Substitutions in an antibody Fv modelled against the chaperone TorD

The site on TorD, a cytoplasmic chaperone from Gammaproteobacteria, mixes nonpolar and aromatic side chains with charges of both signs. A binder has to cover the former while accommodating the latter. All structures were predicted, and each reported effect on binding came from a computed interface score rather than an experiment.

Target sequence (possibly a single domain): MTREEALNTAVKIVGGQTALANALSVKTGRGIRQQHIWNWLNRDGGLPAAYAPLVQSLCEEYGGSISCHDLCPEFYPMGASEPVSAN

Starting Fv: VH: QVQLQQPGADLVRPGVSVKLSCKASGYTFTLYIINWVKQRPGQGLEWIGMIEPYVNFRRLSQKFKDKATLTVDKSSSTAYMQLSSPTSEDSAVYYCARMAIETGAFDYWGQGTLVTVSA VL: DIVLTQSPASLTVSLGQRATISCRASKSLNRSGSNSLEWYQQKPGQPPKLLIYRFSNLASGIPARFSGSGSRTDFTLTINPVEADDVATYYCQQNLQLPATFGGGTKLEIK

This is the structural model for those sequences.
Amino acid sequence: MTREEALNTAVKIVGGQTALANALSVKTGRGIRQQHIWNWLNRDGGLPAAYAPLVQSLCEEYGGSISCHDLCPEFYPMGASEPVSAN
Amino acid sequence: QVQLQQPGADLVRPGVSVKLSCKASGYTFTLYIINWVKQRPGQGLEWIGMIEPYVNFRRLSQKFKDKATLTVDKSSSTAYMQLSSPTSEDSAVYYCARMAIETGAFDYWGQGTLVTVSA
Amino acid sequence: DIVLTQSPASLTVSLGQRATISCRASKSLNRSGSNSLEWYQQKPGQPPKLLIYRFSNLASGIPARFSGSGSRTDFTLTINPVEADDVATYYCQQNLQLPATFGGGTKLEIK
Repeated sequence: MTREEALNTAVKIVGGQTALANALSVKTGRGIRQQHIWNWLNRDGGLPAAYAPLVQSLCEEYGGSISCHDLCPEFYPMGASEPVSAN
Repeated sequence: QVQLQQPGADLVRPGVSVKLSCKASGYTFTLYIINWVKQRPGQGLEWIGMIEPYVNFRRLSQKFKDKATLTVDKSSSTAYMQLSSPTSEDSAVYYCARMAIETGAFDYWGQGTLVTVSA
Repeated sequence: DIVLTQSPASLTVSLGQRATISCRASKSLNRSGSNSLEWYQQKPGQPPKLLIYRFSNLASGIPARFSGSGSRTDFTLTINPVEADDVATYYCQQNLQLPATFGGGTKLEIK
């Protein structure tokens, strides 16, 4: 799965690019718009690593599963032992 | 102006856990990942781990996974690192640092807390 | 883990001279035409201070006599001319891949 495929999967889980942008805007307090999502998918080489935990958390809220590793595979390598996240 | 405030020193008895604080001001705390870095006297810098404070997402280096616990209190804009079962190897300066969103650079650092584990 | 090897471990220069510090990465730091390599200055008793981000970009408030260059695995911090205020230890850092890792440091002294 490429990082673009992973972000697009997250988009589908949340219900569209505008839905994802709105949800991220709420979590960050920034004006994230559908165009930002489109640019990440098509021009900017994927989701910024700083936003991967938020997107992972959003997908979990919608009953989906997409990891920080899926979204940003270089920054978040597979297999490192990490503490369980508190909800 | 962005600041990360850390206490200057903490004297710790062996085996008694210590919780270090890093209070952020001058920016929106939940927007930025906080990293923790260890520096033993006269030694280099060693990354401990990071926390994304909005959703409490954490990653620790393998070396520190059983030593350090990272938490935040969003209401006070404060990040914490707890050191469990301190030994003399844990005597060091511990820094918190903010990660820039676009670059990943550690653009602002706390002044560091000198932890001394008494023998 | 990405290992960063700095050289030299210490460097003594005269005021007004050029100082050159090397950082080598065990893996290419190139991502989409950019390189995720930072340089920090640390004076005794102080936290590190960001000098250079993404290998060549000068951080805000840092004088132009600091510059960064390199690509992929080989990176250089240049201080030209060296001033008395530059006595410090310099660290390279990568944050392309967790765990973030630092070079071993280069101590700069003025003779």

Numbering is sequential along each chain. Each mutant was made from, and compared with, the current lead, initially the starting Fv.

(1) Heavy-chain Y32N+V55D was far inferior by the score. Tyr32 had made no stable target contact, whereas Val55 in CDR-H2 had rested on target Pro53, Leu54 and Ser57. The mutant could not be placed reliably. Burying a carboxylate on this largely nonpolar helix was a plausible cost, although the substitutions were not separated.

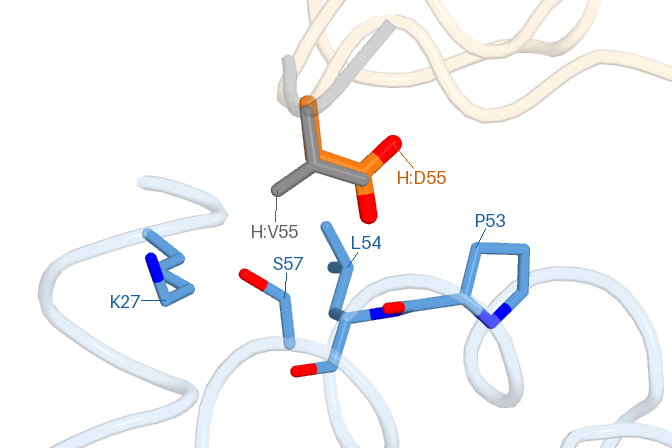
Heavy-chain V55D overlaid on the earlier pose near target Pro53, Leu54 and Ser57, with the old side chain gray, the new one orange and target residues blue. Only one of the repeated predictions is pictured each time, with dashes for its possible hydrogen bonds; a bond that most other predictions lack is treated as absent in the text.

(2) Heavy-chain Y54R + light-chain R31Y also scored far below the lead. Tyr54 had lain against target Lys27 and Leu54. Arg31 in CDR-L1, though close to target Arg3, had formed a salt bridge with target Glu74 and a hydrogen bond to the Gly45 backbone. No dependable pose emerged; a new positive charge beside Lys27, loss of the salt bridge, or both could have been responsible.

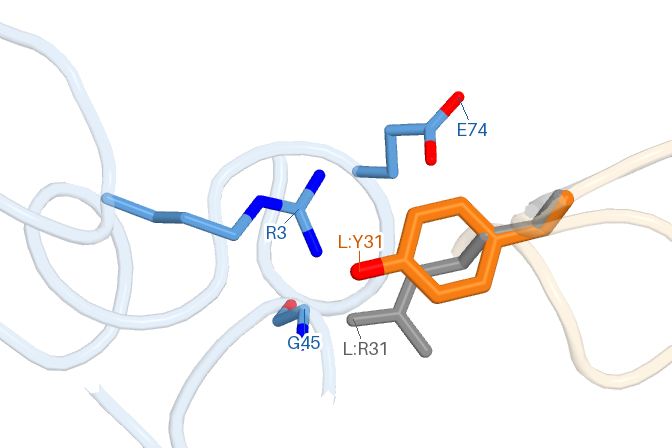
Light-chain R31Y overlaid on the earlier pose near target Arg3, Gly45 and Glu74.

(3) The score rated heavy-chain L31Q + light-chain R31D far inferior. Leu31 had contacted target Thr28 and Arg30, and the mutant's binding mode was uncertain. Glutamine made that position polar, while aspartate put a like charge near target Glu74. This pair could not show which mattered.

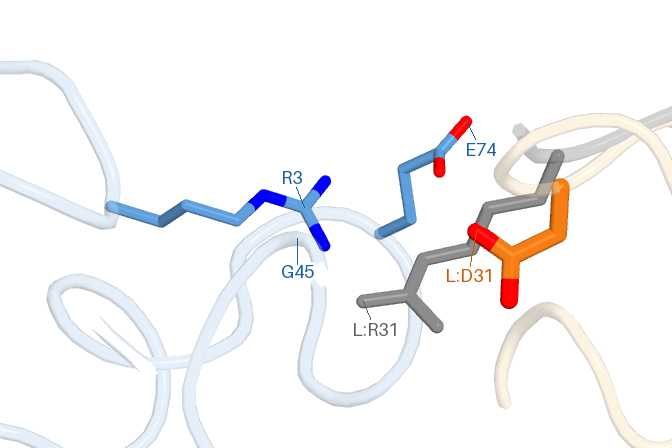
Light-chain R31D overlaid on the earlier pose near target Arg3, Gly45 and Glu74.

(4) Heavy-chain L31I was superior by the score and became the current lead. Like leucine, isoleucine at this CDR-H1 position met target Thr28 and Arg30. Its branching nearer the backbone may have fitted better, but the unchanged contacts did not explain the gain.

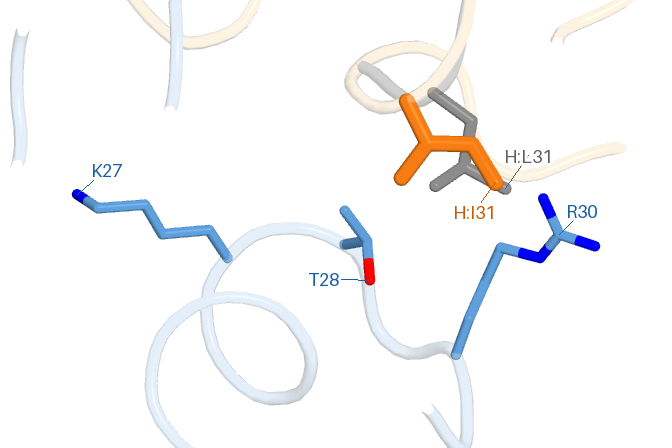
Heavy-chain L31I with target Lys27, Thr28 and Arg30.

(5) Light-chain N95T scored as superior and was carried forward. Asn95 in CDR-L3 had packed against target Phe75, which threonine only grazed, while light-chain Arg31 gained packing against target Glu74. The benefit may therefore have been indirect, through a small adjustment of the neighbouring loops.

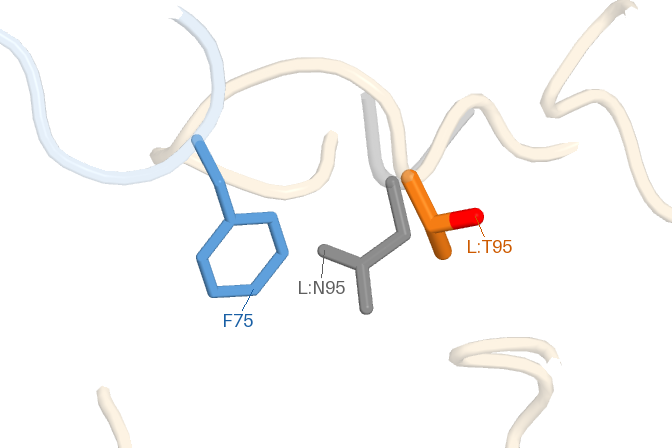
Light-chain N95T with target Phe75.

(6) With light-chain L98F, the score was far inferior. Leu98 had sat against target Phe75 and Tyr76 and shared a backbone hydrogen bond with Phe75. Phenylalanine left the complex without a reliable pose, suggesting that a larger, rigid ring did not fit despite being hydrophobic.

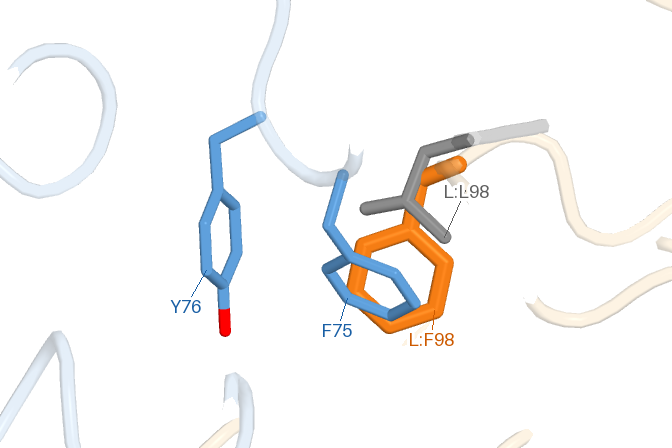
Light-chain L98F overlaid on the earlier pose near target Phe75 and Tyr76.

(7) Heavy-chain F57D fell far short of the lead by the score. Phe57 in CDR-H2 had covered target Pro53, Cys68, Tyr76 and Pro83, and no convincing pose was found without it. Aspartate probably both removed broad ring packing and placed a charge in nonpolar surroundings.

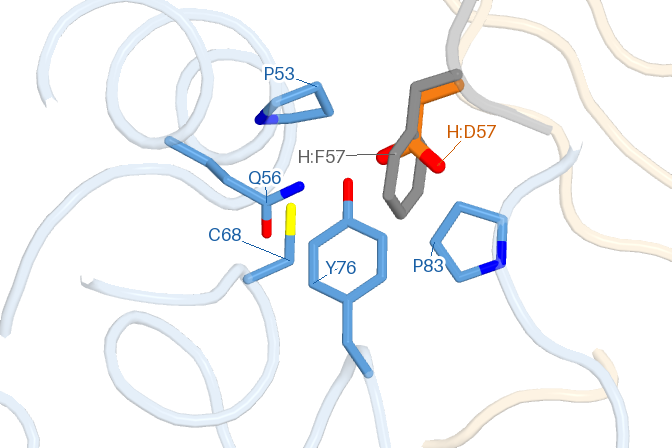
Heavy-chain F57D overlaid on the earlier pose near target Pro53, Cys68, Tyr76 and Pro83.

(8) Heavy-chain N56Q + light-chain L96N proved inferior by the score. Neither residue at heavy-chain 56 engaged the target consistently. Leu96 had packed against target Glu74 and made a backbone hydrogen bond with Phe75, but asparagine scarcely reached either, and light-chain Arg31 lost its bond to target Gly45. These changes pointed toward L96N, without isolating it.

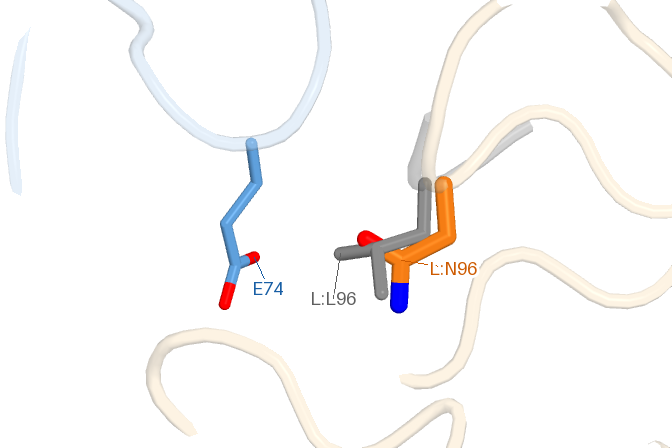
Light-chain L96N with target Glu74.

(9) Heavy-chain N56D was likewise inferior. Where asparagine had no persistent contact, aspartate formed a hydrogen bond with target Asn87. The contacts did not account for the decline, though a bond to this terminal, probably mobile residue may have been worth little.

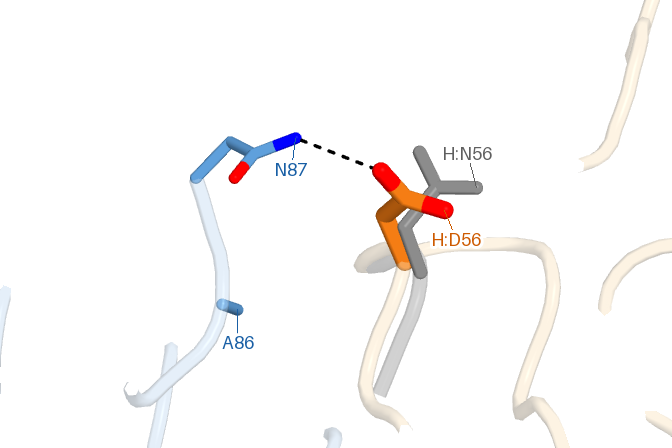
Heavy-chain N56D with target Ala86 and Asn87.

(10) Light-chain L96F+L98I gave an inferior score. Phe96 still contacted target Glu74 but lacked the backbone bond to Phe75. Ile98 kept its own bond and packing with Phe75 but no longer reached Tyr76, which heavy-chain Met50 now touched. Light-chain Gln97 also lost contact with Glu74. Together, the new shapes appeared to loosen the fit of CDR-L3.

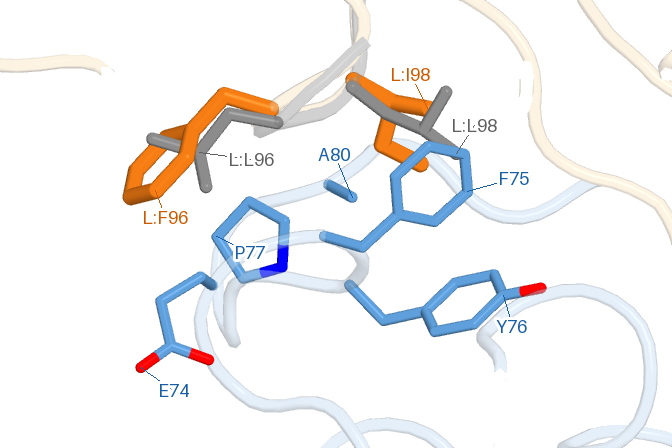
Light-chain L96F+L98I with target Glu74, Phe75, Tyr76 and Pro77.

(11) By the score, heavy-chain E102L was inferior. Glu102 in CDR-H3 had formed a salt bridge with target Arg30; leucine instead lay against target Pro48. Heavy-chain Leu60 gained a backbone hydrogen bond to target Ser81, but heavy-chain Ile101 lost contact with Arg30 and light-chain Gln97 with Glu74. The new contacts apparently did not make up for the charge pair and lost packing.

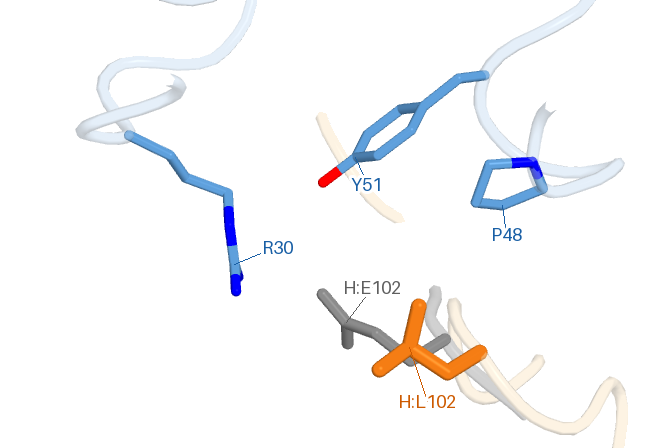
Heavy-chain E102L with target Arg30, Pro48 and Tyr51.

(12) Heavy-chain I33N + light-chain R31G was far inferior by the score. Ile33 in CDR-H1 had covered target Ala50, and Arg31 had reached target Arg3, Glu74 and the Gly45 backbone. The mutant had no trustworthy pose. Either a polar amide against Ala50 or removal of the arginine side chain could have contributed.

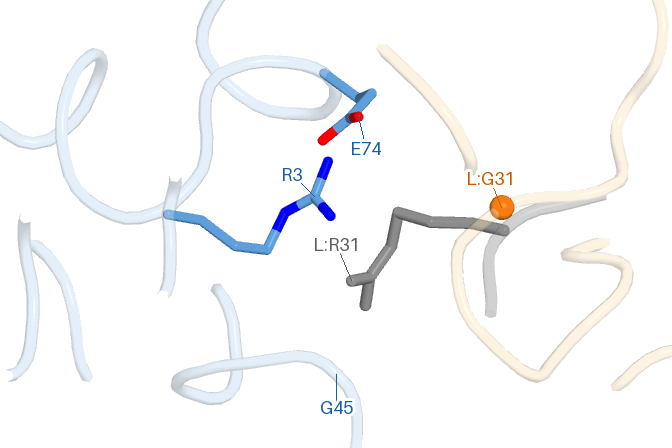
Light-chain R31G overlaid on the earlier pose near target Arg3, Gly45 and Glu74.

(13) Heavy-chain I33A scored as far inferior. Alanine did not maintain the contact with target Ala50, and light-chain Arg31 and Gln97 both lost their packing against target Glu74. The bulk of isoleucine thus seemed to help seat both chains, consistent with mutant 12.

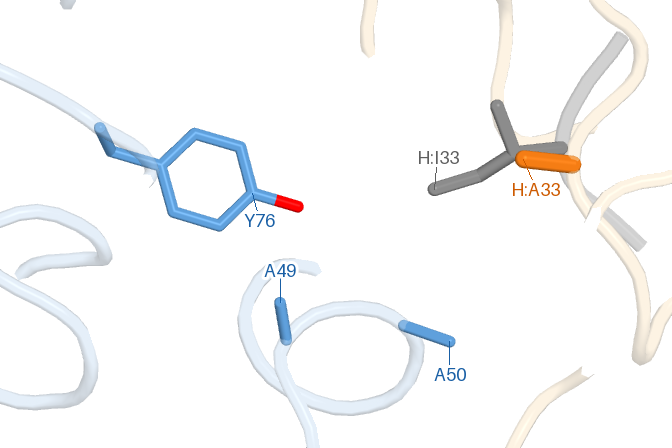
Heavy-chain I33A with target Ala49, Ala50 and Tyr76.

(14) Light-chain R31D on its own was far inferior by the score. No secure pose remained once arginine's contacts with target Arg3, Gly45 and Glu74 were given up. Although aspartate could in principle complement Arg3, it was short and would repel Glu74. Alongside the tyrosine and glycine mutants, this suggested that arginine's reach and hydrogen bonding outweighed the nearby like charge.

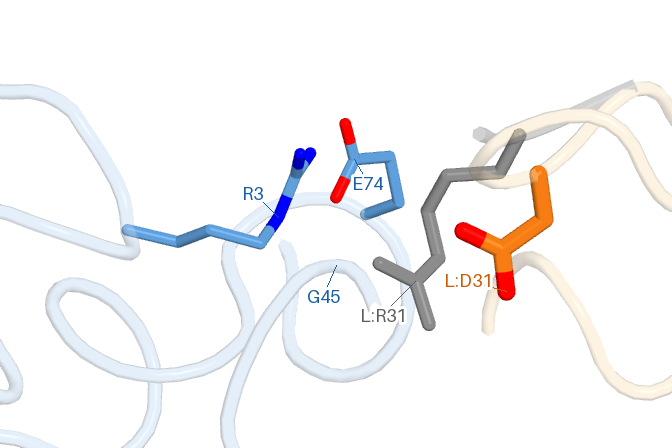
Light-chain R31D overlaid on the earlier pose near target Arg3, Gly45 and Glu74.

(15) Heavy-chain E52Q + light-chain N30S was superior by the score and became the current lead. Gln52 kept glutamate's packing against target Pro53 and Leu54, while light-chain position 30 had no lasting target contact before or after. A neutral amide is plausibly easier to bury there than a carboxylate, but neither substitution was tested alone.

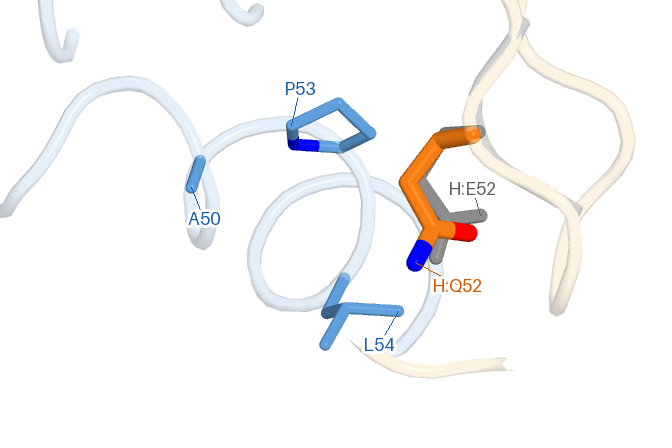
Heavy-chain E52Q with target Ala50, Pro53 and Leu54.

(16) For light-chain L96Y+L98A, the score was far inferior. Tyr96 still touched target Glu74 and Ala98 target Phe75, but both backbone bonds to Phe75 and the contact with Tyr76 disappeared. The pose shifted: heavy-chain Arg59 lost its salt bridge with target Glu82, and light-chain Arg31 its bond to Gly45. New contacts from heavy-chain Tyr32, Met50 and Phe57, to target Arg30, Phe75 and Glu82 respectively, evidently did not compensate.

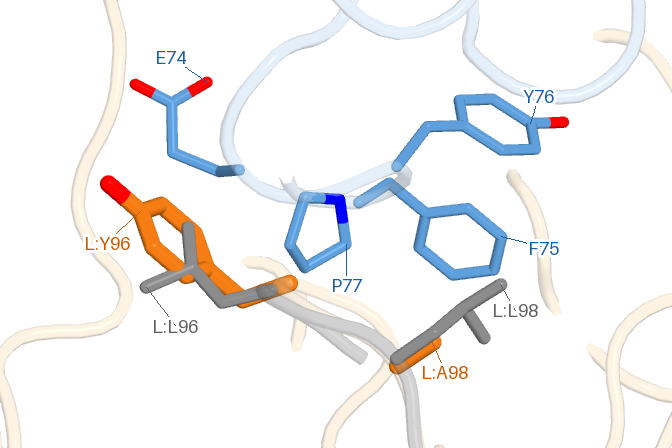
Light-chain L96Y+L98A with target Glu74, Phe75, Tyr76 and Pro77.

The best design was mutant 15, carrying heavy-chain L31I+E52Q and light-chain N30S+N95T. It was far superior to the starting Fv by the score, and its interface was predicted with confidence.

Final Fv: VH: QVQLQQPGADLVRPGVSVKLSCKASGYTFTIYIINWVKQRPGQGLEWIGMIQPYVNFRRLSQKFKDKATLTVDKSSSTAYMQLSSPTSEDSAVYYCARMAIETGAFDYWGQGTLVTVSA VL: DIVLTQSPASLTVSLGQRATISCRASKSLSRSGSNSLEWYQQKPGQPPKLLIYRFSNLASGIPARFSGSGSRTDFTLTINPVEADDVATYYCQQTLQLPATFGGGTKLEIK

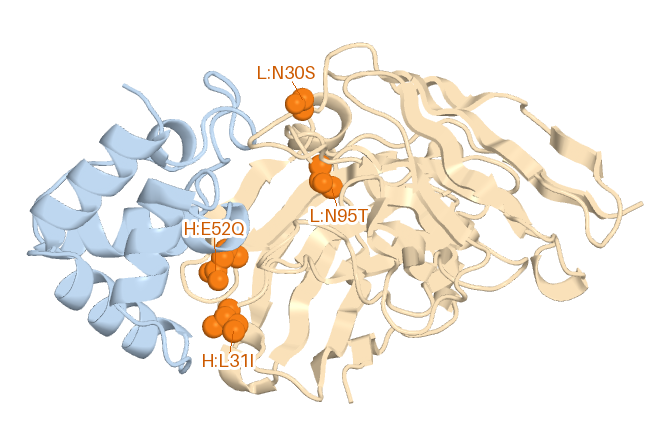
The final complex, with the target pale blue, the binder pale orange and side chains differing from the start as orange spheres.

The predictions favored nonpolar cover for the target helix spanning Ala50 to Ser57. Heavy-chain Ile33, Met99 and Ile101 surrounded Ala50, while Tyr54, Val55 and Phe57 covered Pro53 and Leu54, with a neutral Gln52 alongside. Single substitutions supported a bulky aliphatic residue at heavy-chain 33, a large hydrophobic one at 57 and isoleucine at 31.

At the target's Glu74–Tyr76 loop, the models favored leucines at light-chain 96 and 98, both backbone-bonded to Phe75, and threonine at 95. They also favored keeping light-chain Arg31 by target Gly45 and Glu74, and heavy-chain Glu102 for target Arg30; heavy-chain Arg59 paired with target Glu82. Changes to avoid, on these predictions, were adding charge over the nonpolar patch, shrinking heavy-chain Ile33, reshaping the CDR-L3 leucines and removing light-chain Arg31.